Designing a minibinder for an MmcQ/YjbR family protein

The target is an MmcQ/YjbR family DNA-binding protein from Intrasporangiaceae. Its binding site combines strands and loops bearing aromatic, aliphatic and charged side chains. Every structure and outcome described here is computed rather than measured.

Target sequence: MELGTIRYHALAKEGAWVDAPWEDQEVAKVADKVFCFLSDTWIGVKCAPSREEADEWLHRFPDDATPMPYLRQHGWNSLRLHGGIPDDQLEEAVDESYRLVVDGLPVARRPHGWSAVTGEATGQEAQ

Starting binder, a helical design of 65 residues: NDEEQLREFAEELKRMTSKKVLKIIRMLVEAGAASSRFGRRRIRAALRVAPVLYRRERRRRGLPQ

Modelled complex:
């Protein structure tokens, strides 16, 4: 999968915006929190609430999934683009990261129309 | 256990530059690590290490402490 395609997928999430808090590292954020690290050859995503569940990716895709430096204990993995991970699973990983990060936000900071059940936001909440 | 992971983390950071450790602190905060006690402890461990590294770097360059 090309970086531009997965980047577009991430930024289509309600309330998503792009920041570059580190000189060479673009990230997608919701509110003040990162949900996707973006690079030409990999993405960084929160795969699970904790390391143990997130490590399932390392077993399924040992050549393409690695623990994210410094964030492994918090359930983050680097997932290689253009490797053996199917495109739909890369997109699902971004969706899950967004859901997990939004679930950790205070209710007032969550995107409009957020449903914890569906893991989606509509952006159509009454103002 | 958490104590062993915190000790190993601190030892890893001590092998870095103060600038790198500060970037890691920012990354931890922005990735939401502060939402858990363990994450707050990791951030505190890094905050204790960064000034030690900075003072060591200044000594090696002959600058005032």
């Amino acid at each position: 999968m090309e970086l531009g395609t997965i980047r577009y997928h991430a930024l289509a999430k309600e309330g998503a915006w792009v920041d570059a808090p580190w000189e060479d590292q673009e990230v997608a954020k919701v509110a003040d929190k990162v949900f996707c690290f973006l690079s030409d050859t990999w993405i960084g995503v929160k795969c699970a609430p904790s390391r143990e569940e997130a490590d399932e990716w390392l077993h399924r895709f040992p050549d393409d999934a690695t623990p994210m430096p410094y964030l492994r204990q918090h359930g983050w993995n680097s997932l290689r683009l253009h490797g053996g991970i199917p495109d739909d699973q890369l997109e699902e990983a971004v969706d899950e990261s967004y859901r997990l990060v939004v679930d950790g936000l205070p209710v007032a900071r969550r995107p409009h129309g957020w449903s914890a059940v569906t893991g989606e936001a509509t952006g159509q909440e009454a103002q | 256990n958490d104590e062993e992971q915190l000790r190993e983390f601190a030892e890893e950071l001590k092998r870095m530059t103060s600038k790198k450790v500060l970037k890691i602190i920012r990354m931890l905060v922005e990735a939401g690590a502060a939402s858990s006690r363990f994450g707050r402890r990791r951030i505190r461990a890094a905050l204790r290490v960064a000034p030690v590294l900075y003072r060591r770097e200044r000594r090696r360059r002959g600058l005032p402490q």

Each step makes replacements in the template, the best binder so far, and is compared with it. Replaced residues always belong to the binder, and the partners they touch belong to the target.

1. What follows from glutamate 12 to aspartate, arginine 26 to threonine, alanine 31 to valine and arginine 42 to phenylalanine? Glu12 grazes target Tyr70, Arg26 meets Pro21 and Trp22, Ala31 rests against Leu71 and Trp76, and Arg42 hydrogen-bonds to His74 and the Tyr70 backbone. The variant ranks far worse, with no reliable placement. Lost arginine contacts or crowding by valine could be responsible.

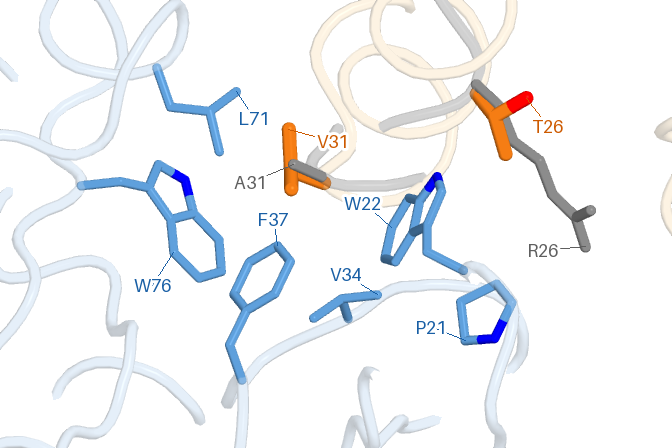
Alanine 31 to valine and arginine 26 to threonine near target Pro21, Trp22, Leu71 and Trp76, with old side chains gray, new ones orange and target residues blue. Throughout, dashed lines are the polar contacts of just the one model drawn; only those that persist from model to model count as bonds in the text.

2. How do phenylalanine 9 to tyrosine, glutamate 12 to glutamine, lysine 23 to histidine and glutamate 30 to aspartate fare? Phe9 and Glu12 skim target Tyr70, while Lys23 and Glu30 form salt bridges with target Glu23 and Lys29, respectively. The result is far inferior by the score, its position uncertain. Shorter side chains may miss those charged partners.

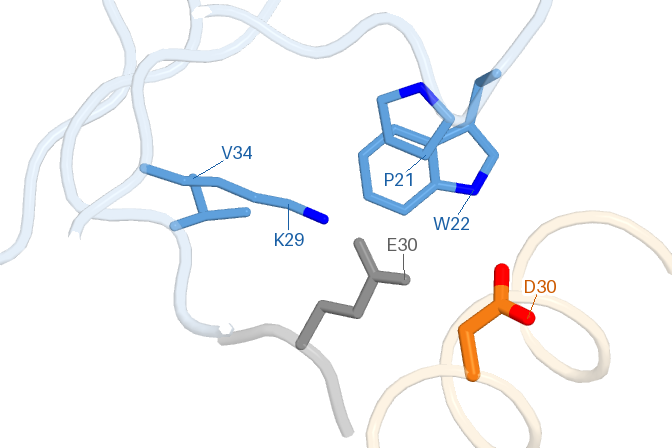
Glutamate 30 to aspartate, overlaid on the template's pose, near target Lys29 and Val34.

3. What about glutamate 30 to leucine alone? Besides its salt bridge, Glu30 lies near the like-charged target Asp19 and hydrogen-bonds, backbone to backbone, with Val34. This is predicted to destabilize the complex greatly, and no dependable arrangement emerges. This particular template may rely on the salt bridge.

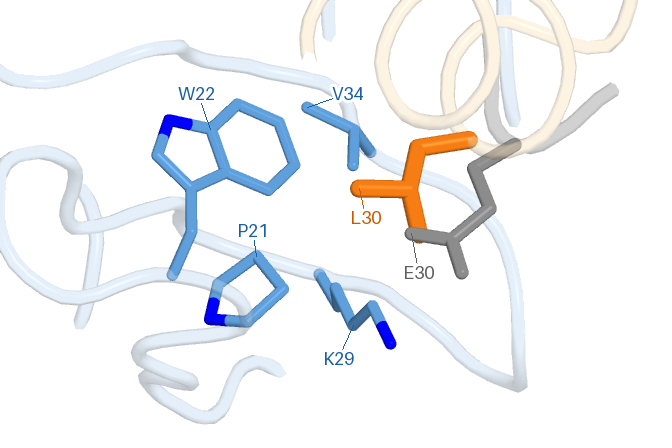
Glutamate 30 to leucine near target Pro21, Trp22, Lys29 and Val34.

4. What comes of phenylalanine 9 to alanine, methionine 27 to arginine, alanine 33 to valine and phenylalanine 38 to tyrosine? Phe9 brushes target Tyr70, Met27 nestles among Trp22, Phe37, Tyr70 and Leu71, Ala33 touches His74, and Phe38 touches Gln73. The design ranks far worse and cannot be placed reliably. A charge in methionine's hydrophobic pocket is one plausible cause.

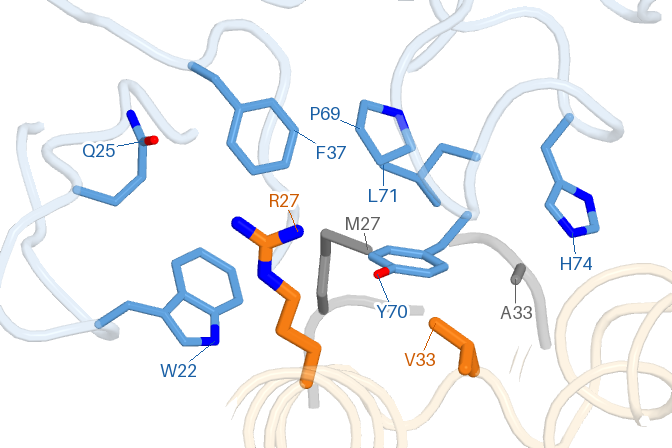
Methionine 27 to arginine and alanine 33 to valine, overlaid on the template's pose, near target Trp22, Phe37 and His74.

5. What do arginine 26 to valine, methionine 27 to glutamine, glycine 32 to isoleucine and alanine 33 to methionine do? Arg26 hydrogen-bonds to the target's Pro21 backbone, Met27 fills the pocket, and loop residues Gly32 and Ala33 lie by Lys33 and His74. By the score the variant is far inferior, with an unresolved binding mode. Polarity in the pocket or bulk in the loop may be to blame.

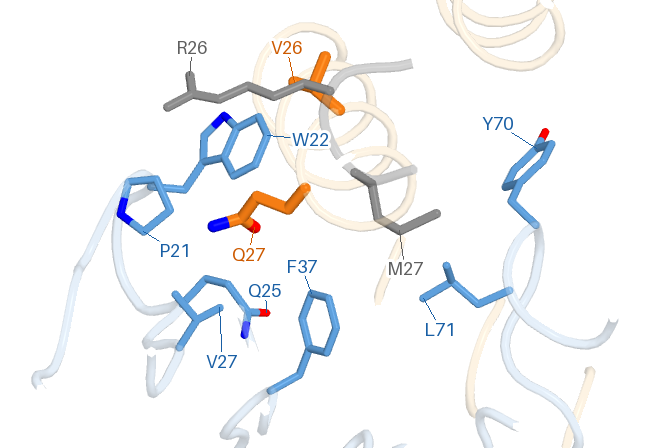
Methionine 27 to glutamine and arginine 26 to valine near target Pro21, Trp22 and Phe37.

6. Where do glutamine 5 to leucine, isoleucine 24 to valine, alanine 33 to methionine and phenylalanine 38 to tyrosine lead? Gln5 skims target Arg51 and Gln73, while Ile24, Ala33 and Phe38 lean on Tyr70, His74 and Gln73, respectively. The ranking is far worse, and the placement unreliable. Methionine may be too large beside His74, though it is not tested alone.

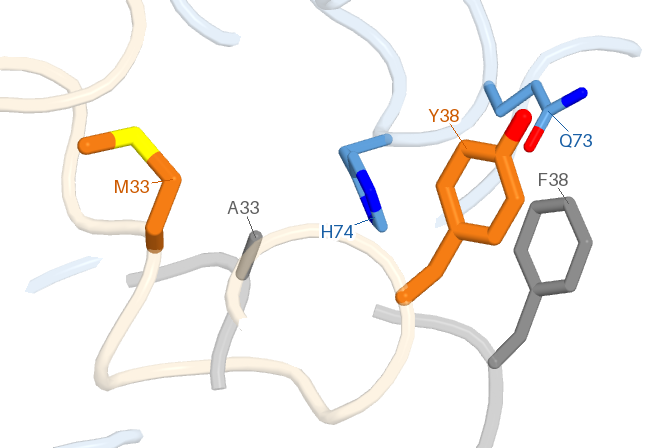
Phenylalanine 38 to tyrosine and alanine 33 to methionine near target Gln73 and His74.

7. What does phenylalanine 38 to tyrosine do by itself? Phe38, in the third helix, rests on target Gln73. The ranking is essentially unchanged, so the template stays. Tyrosine keeps the contact, suggesting that its hydroxyl is tolerated and does not by itself explain steps 4 and 6.

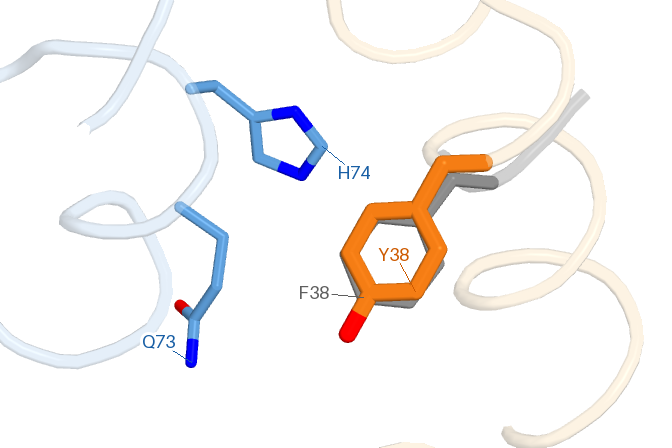
Phenylalanine 38 to tyrosine near target Gln73 and His74.

8. And isoleucine 24 to leucine? Ile24, in the second helix, lies against target Tyr70. The two designs are about level by the score, and isoleucine stays. Leucine preserves the contact, as might be expected of an isomer. Binder Gln5 gains a hydrogen bond to target Gln73, and binder Phe9 and Glu12 engage Tyr70, without evident benefit.

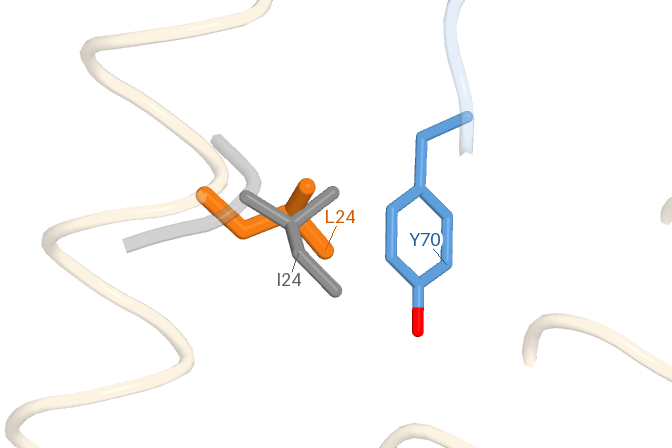
Isoleucine 24 to leucine beside target Tyr70.

9. How does arginine 42 to histidine compare? Arg42 reaches from the third helix to hydrogen-bond with target His74 and the Tyr70 backbone. The replacement is predicted to destabilize the complex, leaving its geometry in doubt. A short, rigid ring probably cannot reach as a long, flexible chain does.

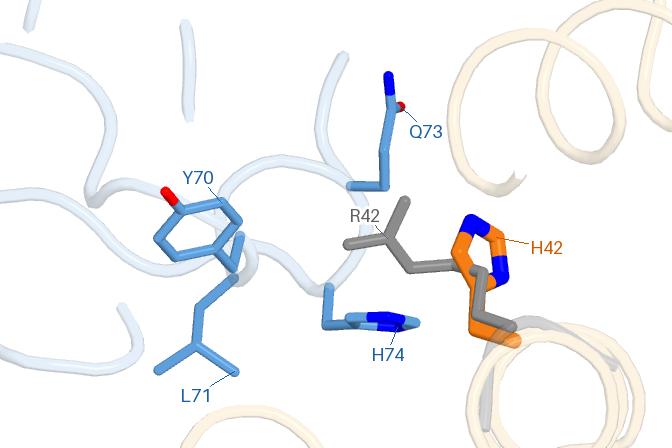
Arginine 42 to histidine near target Tyr70 and His74.

10. What results from glutamate 12 to leucine, lysine 20 to glutamine, arginine 26 to methionine and methionine 27 to proline? Glu12 and Lys20 border target Tyr70, Arg26 lies along Pro21 and Trp22, and Met27 occupies the pocket. The variant ranks far worse, without a trustworthy fit. Proline may both disrupt the second helix and leave the pocket underfilled.

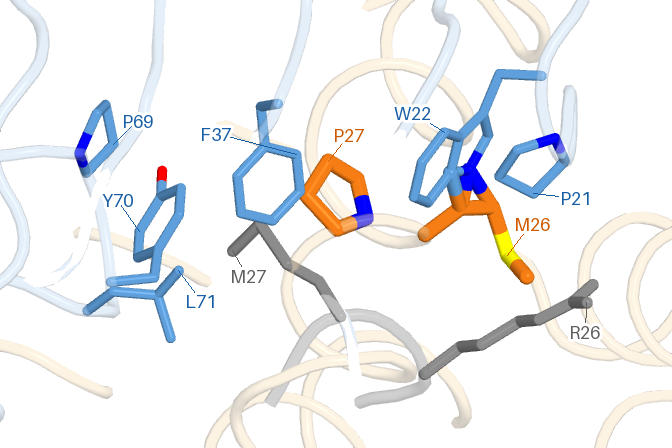
Methionine 27 to proline and arginine 26 to methionine near target Pro21, Trp22 and Phe37.

11. What is the effect of lysine 23 to isoleucine? Lys23 lies against target Trp22 and pairs with target Glu23. The replacement is predicted to stabilize the complex, and this design becomes the template. Isoleucine touches both residues, suggesting that nonpolar cover for the tryptophan is worth more than the salt bridge.

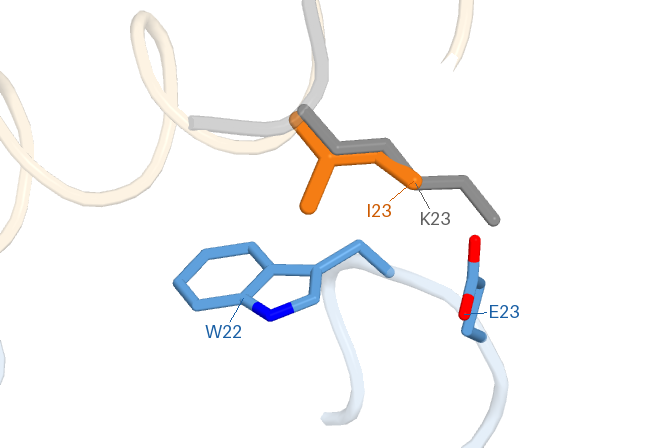
Lysine 23 to isoleucine beside target Trp22 and Glu23.

12. How do glutamine 5 to aspartate, isoleucine 23 to lysine, isoleucine 24 to valine and arginine 42 to methionine perform? Gln5 grazes target Gln73, Ile23 covers Trp22 and Glu23, and Ile24 and Arg42 meet Tyr70. The combination is inferior by the score. Asp5 hydrogen-bonds to Gln73, and Val24 and Met42 touch Tyr70, but Lys23 returns without its salt bridge and binder Arg26 loses its bond to Pro21. Undoing step 11 likely contributes.

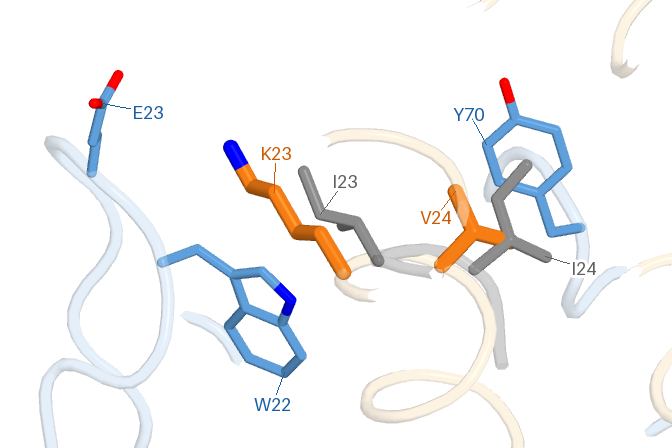
Isoleucine 23 to lysine and isoleucine 24 to valine near target Trp22, Glu23 and Tyr70.

13. What of glutamine 5 to glutamate, glutamate 12 to aspartate, isoleucine 23 to lysine and isoleucine 24 to valine? The old residues adjoin target Gln73, Tyr70, Trp22 and Tyr70, respectively. This variant ranks worse. Glu5 hydrogen-bonds to Gln73, but Asp12 makes no lasting contact and binder Arg26 leaves Trp22. Lys23 and Val24, shared with step 12, are the likeliest suspects.

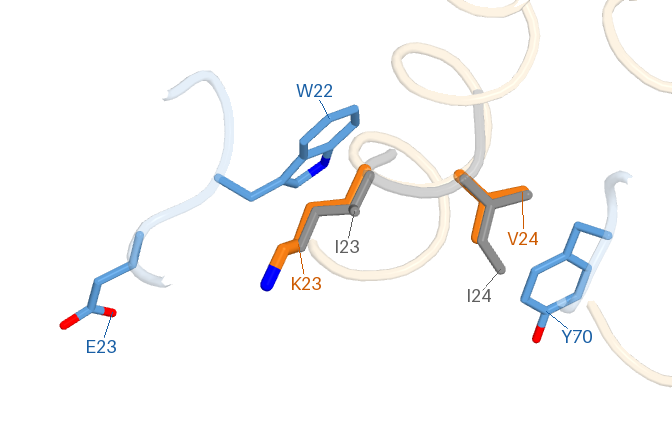
Isoleucine 23 to lysine and isoleucine 24 to valine beside target Trp22, Glu23 and Tyr70.

14. What does glutamate 30 to leucine do in the present template? Glu30 pairs with target Lys29, touches Trp22 and sits near Asp19. The predicted effect is neutral, and the template stays. Leucine rests against Pro21 and Val34 and keeps the backbone bond to Val34. The contrast with step 3 suggests that binder Ile23 makes the salt bridge dispensable.

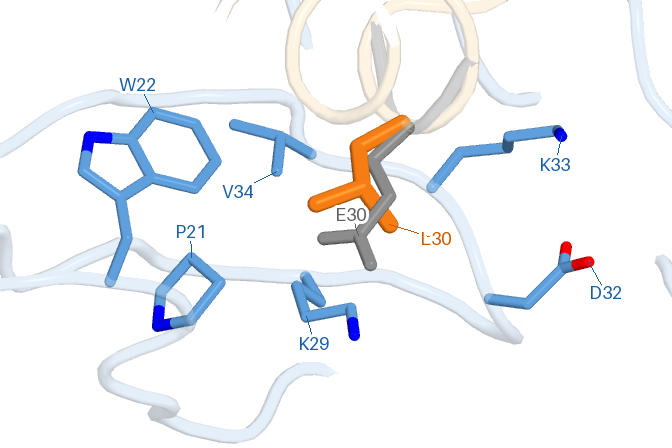
Glutamate 30 to leucine near target Pro21, Lys29 and Val34.

15. What happens with phenylalanine 9 to methionine, glutamate 12 to arginine, isoleucine 23 to glutamate and methionine 27 to serine? Phe9 and Glu12 skim target Tyr70, Ile23 covers Trp22, and Met27 fills the pocket. A large destabilization is predicted, with no settled orientation. Serine probably leaves a cavity, and the new glutamate may repel target Glu23.

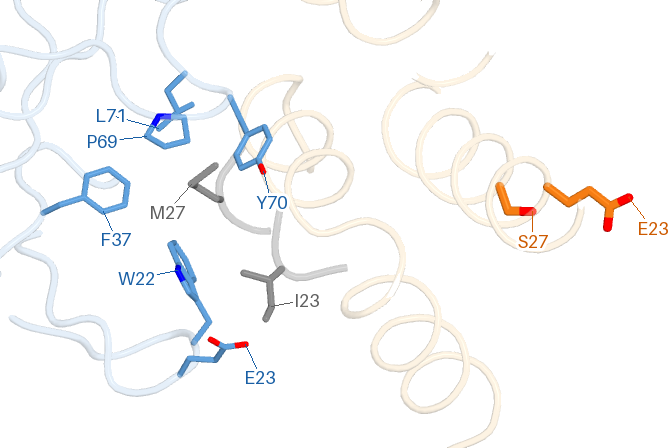
Methionine 27 to serine and isoleucine 23 to glutamate, overlaid on the template's pose, near target Trp22, Glu23 and Phe37.

16. How do glutamine 5 to leucine, glutamate 30 to leucine, phenylalanine 38 to tyrosine and arginine 42 to methionine combine? Gln5 and Phe38 flank target Gln73, Glu30 pairs with Lys29, and Arg42 bonds to Tyr70 and His74. The design is superior by the score and becomes the template. Leu5 and Tyr38 meet Gln73, Leu30 meets Pro21 and Val34, and Met42 and binder Phe9 lie against Tyr70. Broader nonpolar contact may explain the gain, but no single replacement can be credited.

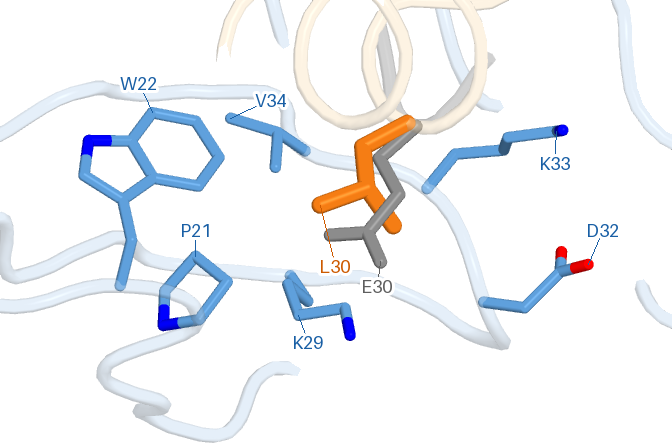
Glutamate 30 to leucine beside target Pro21, Lys29 and Val34.

17. What follows from phenylalanine 9 to methionine, lysine 20 to arginine, alanine 45 to leucine and valine 49 to tryptophan? Phe9 rests on target Tyr70, Lys20 grazes it, and the other two have no persistent partner. The variant ranks better, and all four replacements carry forward. Of the new residues, only Met9 consistently touches the target, at Tyr70. Binder Leu28 gains Tyr70 and Leu71, Met27 lets go of Tyr70, and binder Ser36 hydrogen-bonds to His74, so the benefit may come indirectly from repacked helices.

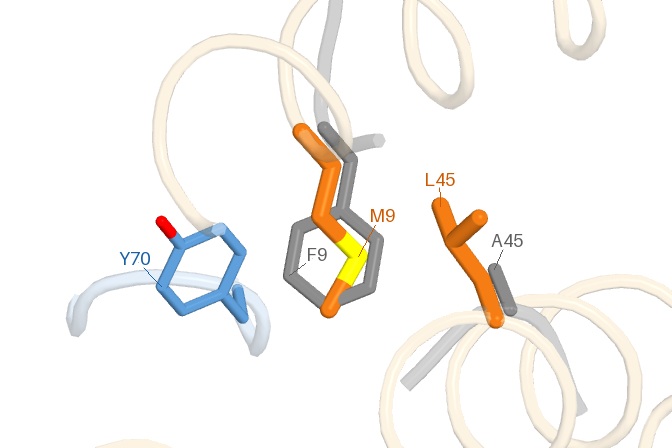
Phenylalanine 9 to methionine and alanine 45 to leucine, shown with target Tyr70.

18. Where do isoleucine 24 to glutamate, leucine 28 to tyrosine, valine 29 to tyrosine and alanine 33 to proline leave the design? Ile24 and Leu28 press on target Tyr70, Leu28 also on Leu71, the Val29 backbone bonds to Lys33, and Ala33 touches His74. It is far inferior by the score, with no credible placement. Added charge and bulk around Tyr70, or a distorted loop, could explain this.

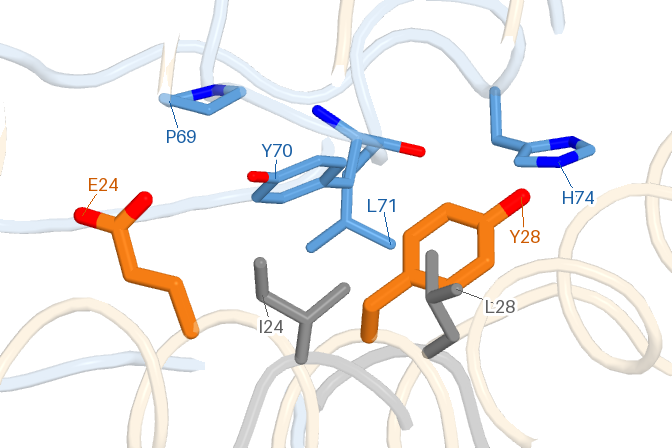
Leucine 28 to tyrosine and isoleucine 24 to glutamate near target Tyr70 and Leu71.

The best design comes from step 17 and carries the replacements of steps 11, 16 and 17. It ranks far better than the start, and its interface is predicted with confidence.

Final binder: NDEELLREMAEELKRMTSKRVLIIIRMLVLAGAASSRYGRRMIRLALRWAPVLYRRERRRRGLPQ

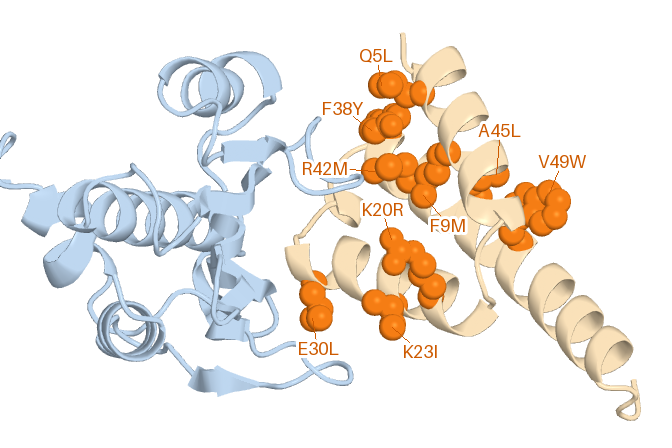
The final complex, with the target pale blue, the binder pale orange and side chains that differ from the start as orange spheres.

The predictions favor nonpolar cover for the target's aromatic residues. Binder Met27 sits among Trp22, Phe37 and Leu71, small Ala31 fits against Leu71 and Trp76, and Ile23 covers Trp22, the only replacement to help on its own. Target Tyr70 is surrounded by binder Met9, Met16, Ile24, Leu28 and Met42, while target Gln73 accepts leucine at binder position 5 and either phenylalanine or tyrosine at 38.

Hydrogen bonds appear to align this surface: binder Arg26 to the Pro21 backbone, Glu12 to Tyr70, Ser36 to His74, and the backbone at 29 and 30 to target Lys33 and Val34. Leucine suits position 30 once Ile23 is present.

The predictions argue against a ring at binder position 42, where long, flexible chains serve, and against returning lysine to 23. They also disfavor polar residues or proline at 27, charge at 24, loss of Arg26 and larger side chains at 31 to 33, although these were tested only in combinations.